Target, a flavin reductase from Micromonospora: MSSGPVEHVASRPTWRCRACGTAWPCSPAKLRLLAEYRENLPNLMVYLVTLREEAAEQLAGLGGSEPPTDLHRRFTDWVPARPR

Starting binder, a 64-residue minibinder: MSEEEEIEDEIIEALEEHFEKYFKERRRAAKSREDESEGSEEEEERKMRRLMIKVLREAMDFLQ

Predicted starting complex, target first:
């Protein structure tokens, strides 16, 4: 078991969190992104949609027959509505 | 200057910033593979264009 913390970033090409091993973005990664982009949610959306398309291509290359059908929910649906 | 205009400018700047980074990574990957032909390069450009349109649509929808 590692004794040091690892950042919650996506590992390519599997798109699992390097710290948790779960599907990225994990809960800690989501919280970090929301904090980092708290005044620039449009930029976060651009970033996440770009990552989603990268993940879709990479995951399709790995699985052969595994469709990436939940990526829009996984990458973008958790972002809160723009505050106004 | 209106808030809507500033938000649109932020989206445009974000598109330019993220796509520049993304294009660099895609071009580097394409070159390290086998450079086949102009057809491969055209396909990559079409993919990037479709990505930009998709990202723009979704970011604009988010702002509504």
């Amino acid at each position: 078991m590692s004794s040091g913390p690892v950042e919650h970033v996506a590992s390519r090409p599997t798109w699992r969190c390097r710290a948790c091993g779960t599907a990225w973005p994990c809960s800690p990664a989501k919280l970090r992104l929301l904090a980092e982009y708290r005044e620039n949610l449009p930029n976060l959306m651009v970033y996440l949609v770009t990552l989603r398309e990268e993940a879709a291509e990479q995951l399709a290359g790995l699985g052969g027959s595994e469709p990436p059908t939940d990526l829009h929910r996984r990458f973008t649906d958790w972002v809160p509505a723009r505050p106004r | 200057m209106s808030e809507e205009e500033e938000i649109e400018d932020e989206i445009i700047e974000a598109l330019e910033e993220h796509f520049e980074k993304y294009f660099k990574e895609r071009r580097r990957a394409a070159k390290s593979r086998e450079d086949e032909s102009e057809g491969s390069e055209e396909e990559e450009e079409r993919k990037m264009r479709r990505l930009m349109i998709k990202v723009l649509r979704e970011a604009m929808d988010f702002l509504q």

The target site centers on a helical stretch, largely nonpolar at one end (Leu41, Pro42, Met45, Val46, Val49) and charged at the other (Arg52, Glu53, Glu54, Glu57). Loops contribute Arg12 and the segment from Val79 to Arg82.

All structures and binding outcomes here are computed predictions, not measurements. Each variant makes substitutions in the baseline, the best binder so far.

## Variant 1

Does the binder gain or lose affinity with Glu3→Lys in helix 1, plus Leu51→Trp and Glu58→Lys in helix 2? The starting design has no reliable pose, so the original contacts are unknown.

Prediction: It loses affinity. The variant cannot be placed reliably either, leaving no contacts to explain the loss.

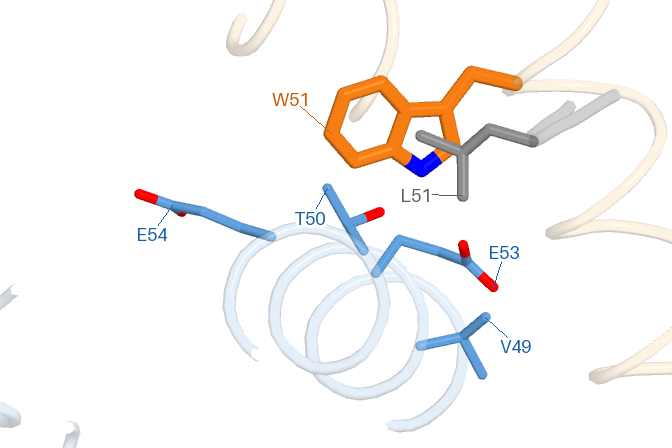
Leu51→Trp near target Val49, Thr50, Glu53 and Glu54, with the old side chain gray, the new one orange and target residues blue. Throughout, dashed lines are the polar contacts of just the one model drawn; the text counts only contacts that most of the models share.

## Variant 2

If Glu25→Arg goes into helix 1, where contacts are still unknown, is the complex more or less stable?

Prediction: More stable, and this becomes the baseline. A credible pose emerges, with Arg25 forming a salt bridge to target Glu54. That attraction presumably outweighs the like charge of target Arg12 nearby.

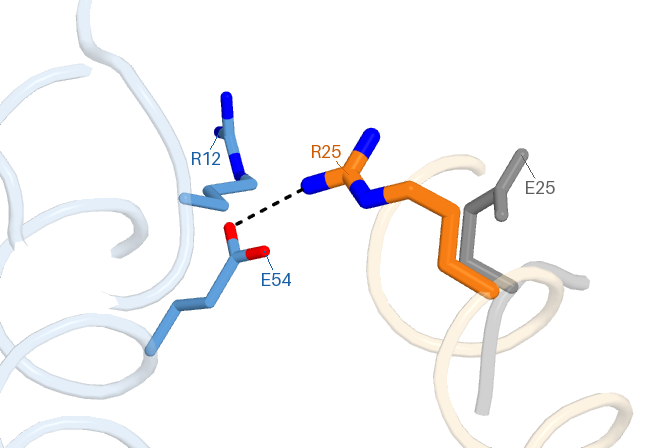
Glu25→Arg with target Arg12 and Glu54.

## Variant 3

Phe62, in helix 2, rests against target Met45 and Val79. Does the Phe62→Trp variant bind less or more avidly than the baseline?

Prediction: About equally avidly, so the baseline stands. The larger ring touches target Leu41, Pro42, Met45 and Arg82 but leaves Val79. Binder Ile7 gains packing while binder Glu10, Val55 and Leu63 lose some, so the changes may cancel.

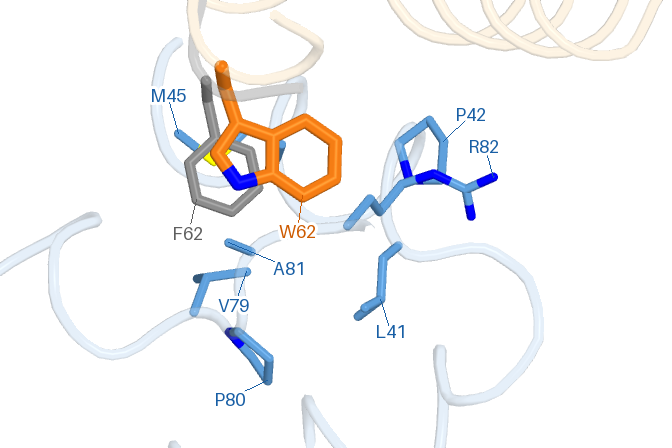
Phe62→Trp among target Leu41, Pro42, Met45 and Val79 through Arg82.

## Variant 4

Binder Ala14 touches target Asn43 and Val46, Phe19 grazes target Thr50, and Phe62 meets target Met45 and Val79. Is combining Ala14→Ser, Phe19→Val and Phe62→Trp neutral for binding?

Prediction: No, it is highly beneficial, and all three enter the baseline. Ser14 and Val19 keep the old contacts. Trp62 lies against target Leu41, Pro42, Met45, Val79 and Arg82, and hydrogen-bonds to the Pro80 backbone, which a phenylalanine ring cannot do. Binder Ile7 and Ile11 gain contact with target Pro42, and binder His18 with target Val46.

Since Trp62 alone is neutral, the gain appears to need at least one helix 1 substitution, perhaps to adjust how the helices sit.

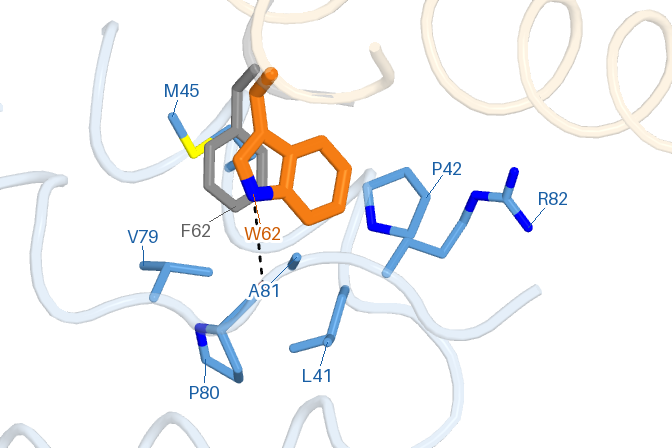
Phe62→Trp beside target Leu41, Pro42, Met45 and the loop from Val79 to Arg82.

## Variant 5

Binder Glu17 brushes target Asn43. Tyr22 touches target Thr50 and Glu54 and hydrogen-bonds to Glu57, while binder Val55 meets target Val46 and Val49. Will a variant with Glu17→Lys, Tyr22→Phe and Val55→Ile bind worse?

Prediction: Yes, far worse. Lys17 has no lasting contact, Phe22 keeps its packing without the hydrogen bond, and Ile55 adds target Thr50. The missing hydroxyl is a plausible cause, but the three effects cannot be separated.

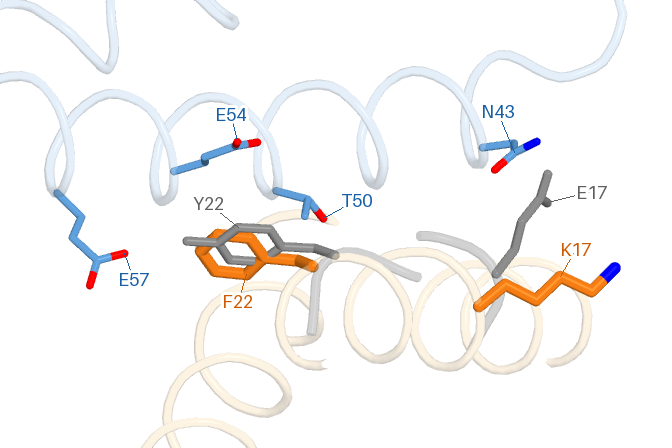
Tyr22→Phe and Glu17→Lys with target Asn43, Thr50, Glu54 and Glu57.

## Variant 6

Binder Glu10 skims target Asn40 and Pro42, while binder Arg25 and Arg26 form salt bridges to target Glu54 and Glu57, respectively. Is affinity gained or lost with Glu10→Leu, Arg25→Ser and Arg26→Leu?

Prediction: Affinity is lost. Leu10 only grazes target Asn40, and neither Ser25 nor Leu26 holds a contact. Losing both bridges to the acidic patch is the likely cost, though no substitution is isolated here.

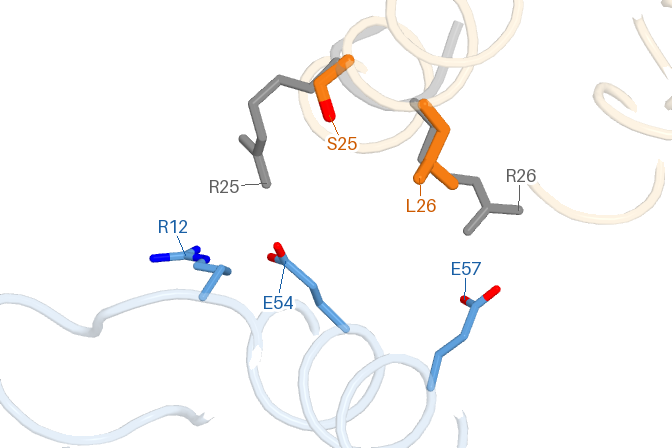
Arg25→Ser and Arg26→Leu with target Arg12, Glu54 and Glu57.

## Variant 7

Val55, in helix 2, sits on target Val46 and Val49. With Val55→Leu, would the complex be more or less stable?

Prediction: Less stable. Leu55 keeps target Val49 but trades Val46 for Glu53. Binder Leu15, His18 and Arg26 gain packing, while binder Ile7 and Ser14 lose it. Compact valine seems to fit this nonpolar spot better, consistent with the earlier loss involving isoleucine.

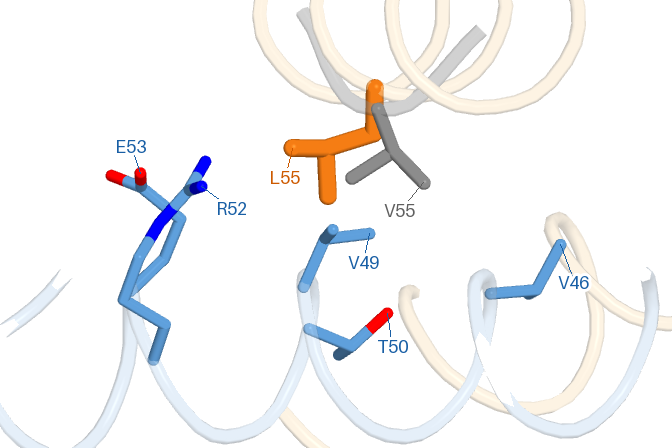
Val55→Leu with target Val46, Val49, Thr50, Arg52 and Glu53.

## Variant 8

Binder Leu15 and Ala59 both lightly touch target Val46, and Arg25 pairs with target Glu54. Can you tell whether Leu15→Tyr, Arg25→Trp and Ala59→Leu together make binding less or more avid?

Prediction: Much less avid. The binder no longer has a dependable pose. Added bulk and the removed positive charge could both contribute, but there are no contacts to settle the matter.

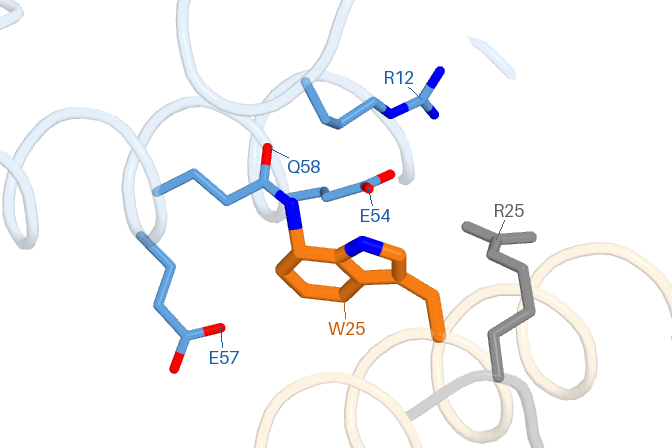
Arg25→Trp with target Arg12, Glu54, Glu57 and Gln58.

## Variant 9

Is Leu15→Tyr alone, at a helix 1 position that just reaches target Val46, neutral for binding?

Prediction: No, it is highly detrimental. Tyr15 makes the same faint contact, so the contacts do not explain the loss. One possibility is that the large ring disturbs the binder's own packing.

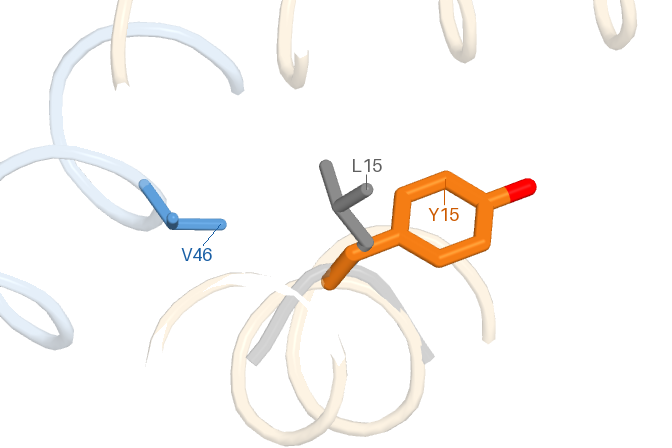
Leu15→Tyr beside target Val46.

## Variant 10

Binder Arg25 bridges to target Glu54 but also lies near the target's positive Arg12. Is the Arg25→Glu variant going to bind worse?

Prediction: Yes, worse. The restored glutamate finds no steady partner, not even target Arg12. This supports the idea that position 25 helps by complementing target Glu54.

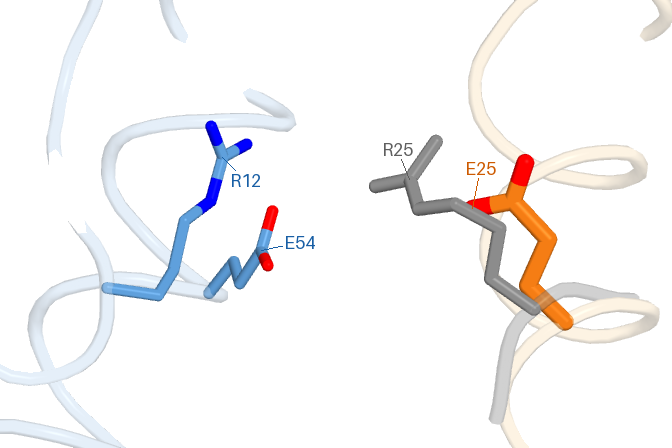
Arg25→Glu with target Arg12 and Glu54.

## Variant 11

Binder Leu15 has only marginal contact with target Val46. Does Leu15→Ala gain or lose affinity compared with the baseline?

Prediction: It gains affinity and becomes the baseline. Ala15 still only grazes target Val46. Target Thr50 now meets binder His18 instead of Tyr22, binder Ser14 loses packing against target Asn43, and binder Lys54 is no longer near the like-charged target Arg52. Taken with the tyrosine result, this suggests that a small residue lets the helices settle more favorably.

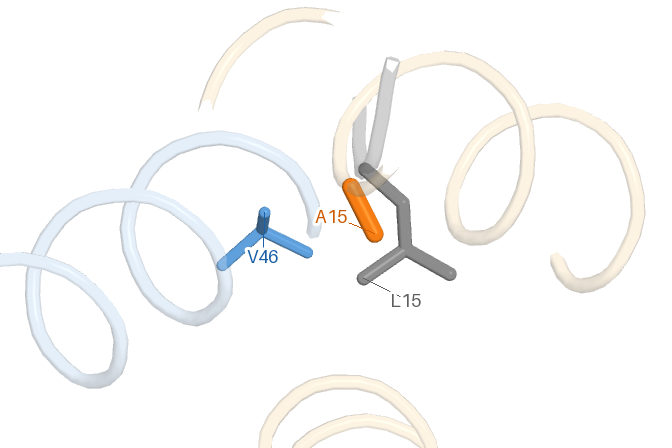
Leu15→Ala beside target Val46.

## Variant 12

Ile11, in helix 1, leans on target Pro42. If Ile11→Gln goes in, is the complex more or less stable?

Prediction: Much less stable. Gln11 holds no contact and the pose shifts, bringing binder Ala15 against target Tyr37 and Tyr47. Binder Ile7 loses its packing, and Ser14 its hydrogen bond to target Asn43. A nonpolar side chain on the proline ring probably helps keep helix 1 in place.

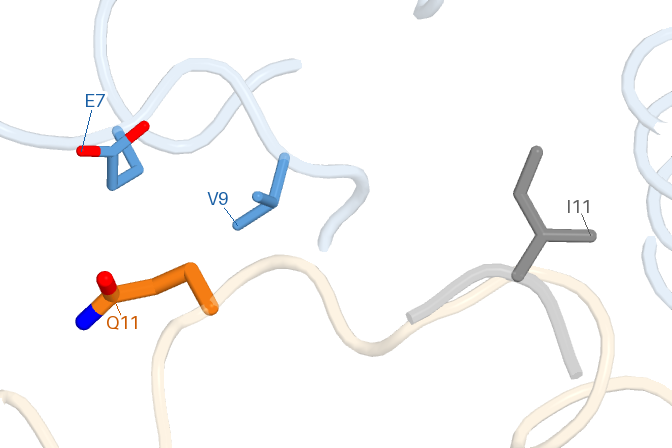
Ile11→Gln with target Glu7 and Val9, the old binder superimposed on the new pose.

## Variant 13

One helical turn earlier, binder Ile7 touches target Pro42 and Arg82. Would you expect the Ile7→Gln variant to bind less or more avidly?

Prediction: Less avidly. Gln7 scarcely reaches target Pro42 and loses Arg82. A polar amide is likely a poorer cover for this surface than a branched hydrocarbon.

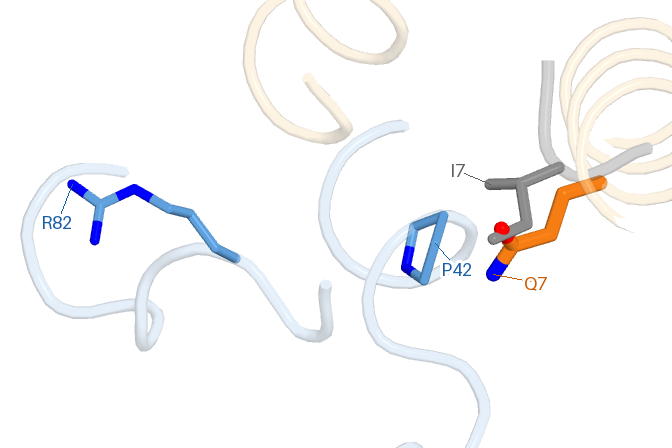
Ile7→Gln with target Pro42 and Arg82.

## Variant 14

Binder Glu6 has no regular target partner, Tyr22 touches target Glu54 and hydrogen-bonds to Glu57, and binder Ala59 brushes target Val46. Are Glu6→Arg, Tyr22→Ala and Ala59→Val together neutral for binding?

Prediction: No, they are detrimental. Arg6 remains unengaged, Ala22 only skims target Thr50, and Val59 meets target Met45 and Val46. Binder Leu63 gains packing, but Ile7 loses its own, and His18 loses a hydrogen bond to target Asn43. Either removing the tyrosine or enlarging position 59 could be responsible.

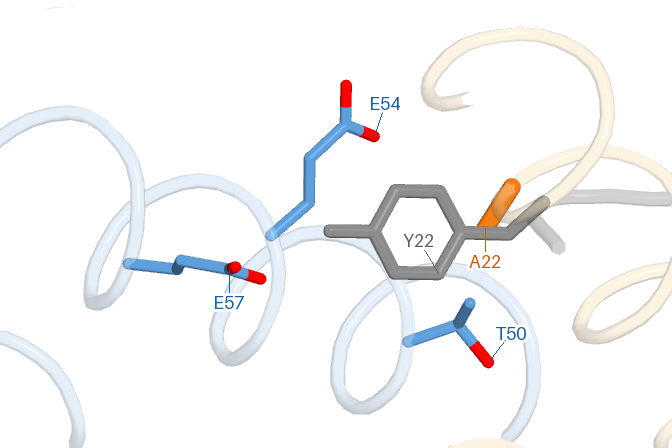
Tyr22→Ala with target Thr50, Glu54 and Glu57.

## Variant 15

Tyr22→Met replaces the ring that lies on target Glu54 and the hydroxyl that bonds to target Glu57. Will this variant bind worse?

Prediction: Yes, worse. Met22 retains the packing but not the hydrogen bond. Phenylalanine and alanine lack that bond too, so all three results fit a useful role for the hydroxyl.

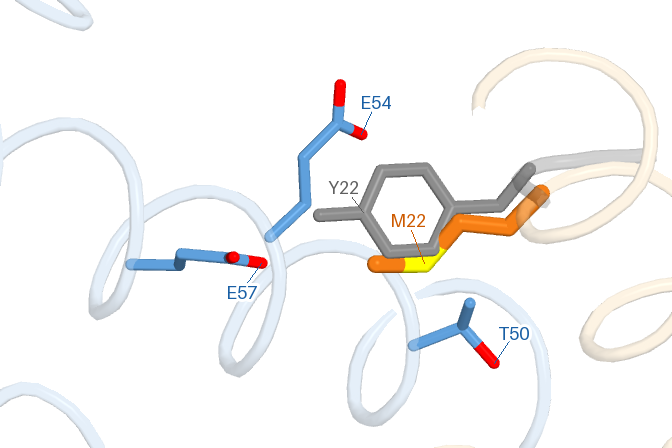
Tyr22→Met with target Thr50, Glu54 and Glu57.

## Variant 16

Ala59, in helix 2, makes glancing contact with target Val46. Does the binder gain or lose affinity with Ala59→Trp?

Prediction: It loses a great deal. Trp59 reaches target Leu41, Pro42, Met45 and Val79 through Ala81, and hydrogen-bonds to the Pro80 backbone. The pose shifts, and despite new contacts elsewhere, binder Ile7 and Ser14 lose packing. The new ring probably competes for the pocket that binder Trp62 already fills.

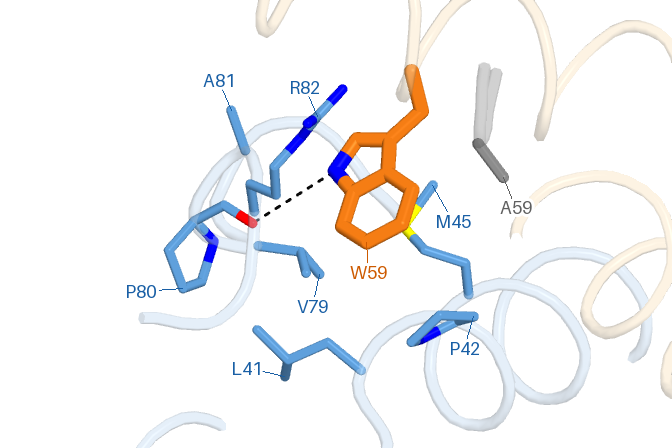
Ala59→Trp with target Leu41, Pro42, Met45 and Val79 through Arg82, the old binder superimposed on the new pose.

## Variant 17

Glu58, in helix 2, lies against target Val49 and forms a salt bridge with target Arg52. Would Glu58→Gln make the complex more or less stable?

Prediction: Less stable. Gln58 keeps the packing, but the bridge becomes a hydrogen bond. Although binder Ile11 and Ser14 gain contacts, the negative charge appears to matter more.

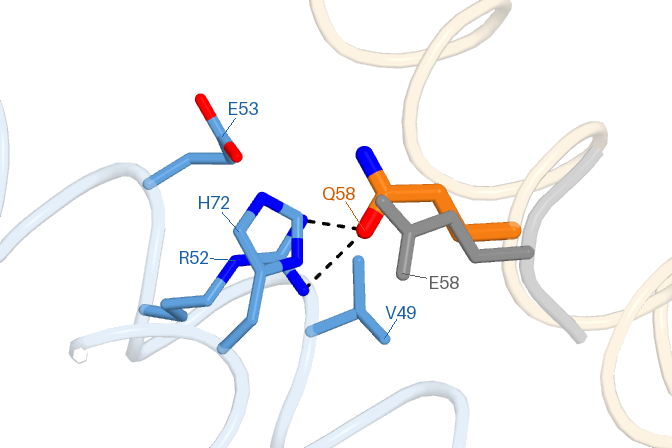
Glu58→Gln with target Val49, Arg52, Glu53 and His72.

## What the target favors

The best design is variant 11, which carries Ala14→Ser, Leu15→Ala, Phe19→Val, Glu25→Arg and Phe62→Trp. It has a confidently modelled interface and is predicted to bind far better than the start.

Final sequence: MSEEEEIEDEIIESAEEHVEKYFKRRRRAAKSREDESEGSEEEEERKMRRLMIKVLREAMDWLQ

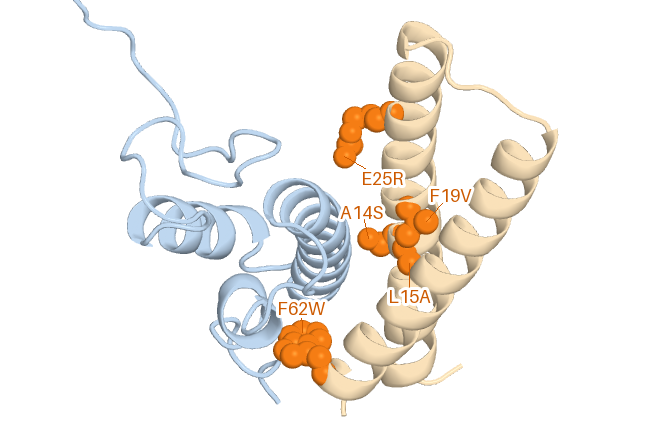
The final complex, with the target pale blue, the binder pale orange and side chains that differ from the start as orange spheres.

At the nonpolar end of the site, the predictions favor hydrophobic Ile7 and Ile11 against target Pro42, and compact Val55 against target Val46 and Val49. Binder Trp62 fills the pocket beside target Met45 and Pro80, though it brings no gain alone and is kept together with Ser14 and Val19. Binder Ser14 and His18 supply hydrogen bonds to target Asn43.

At the charged end, they favor complementary partners: Arg25 for target Glu54, the Tyr22 hydroxyl for target Glu57, and Glu58 for target Arg52. Binder Arg26 and Lys47 also bridge to target Glu57, Lys54 to target Glu53, and, at the opposite end, Glu3 to target Arg82, although none of these is tested alone.

The predictions disfavor glutamine at binder positions 7 and 11, removal of the salt bridges, and extra bulk at positions 15, 55 and 59. Alanine does best among the residues tried at 15 and 59, where a larger side chain can weaken predicted binding even when it touches more of the target.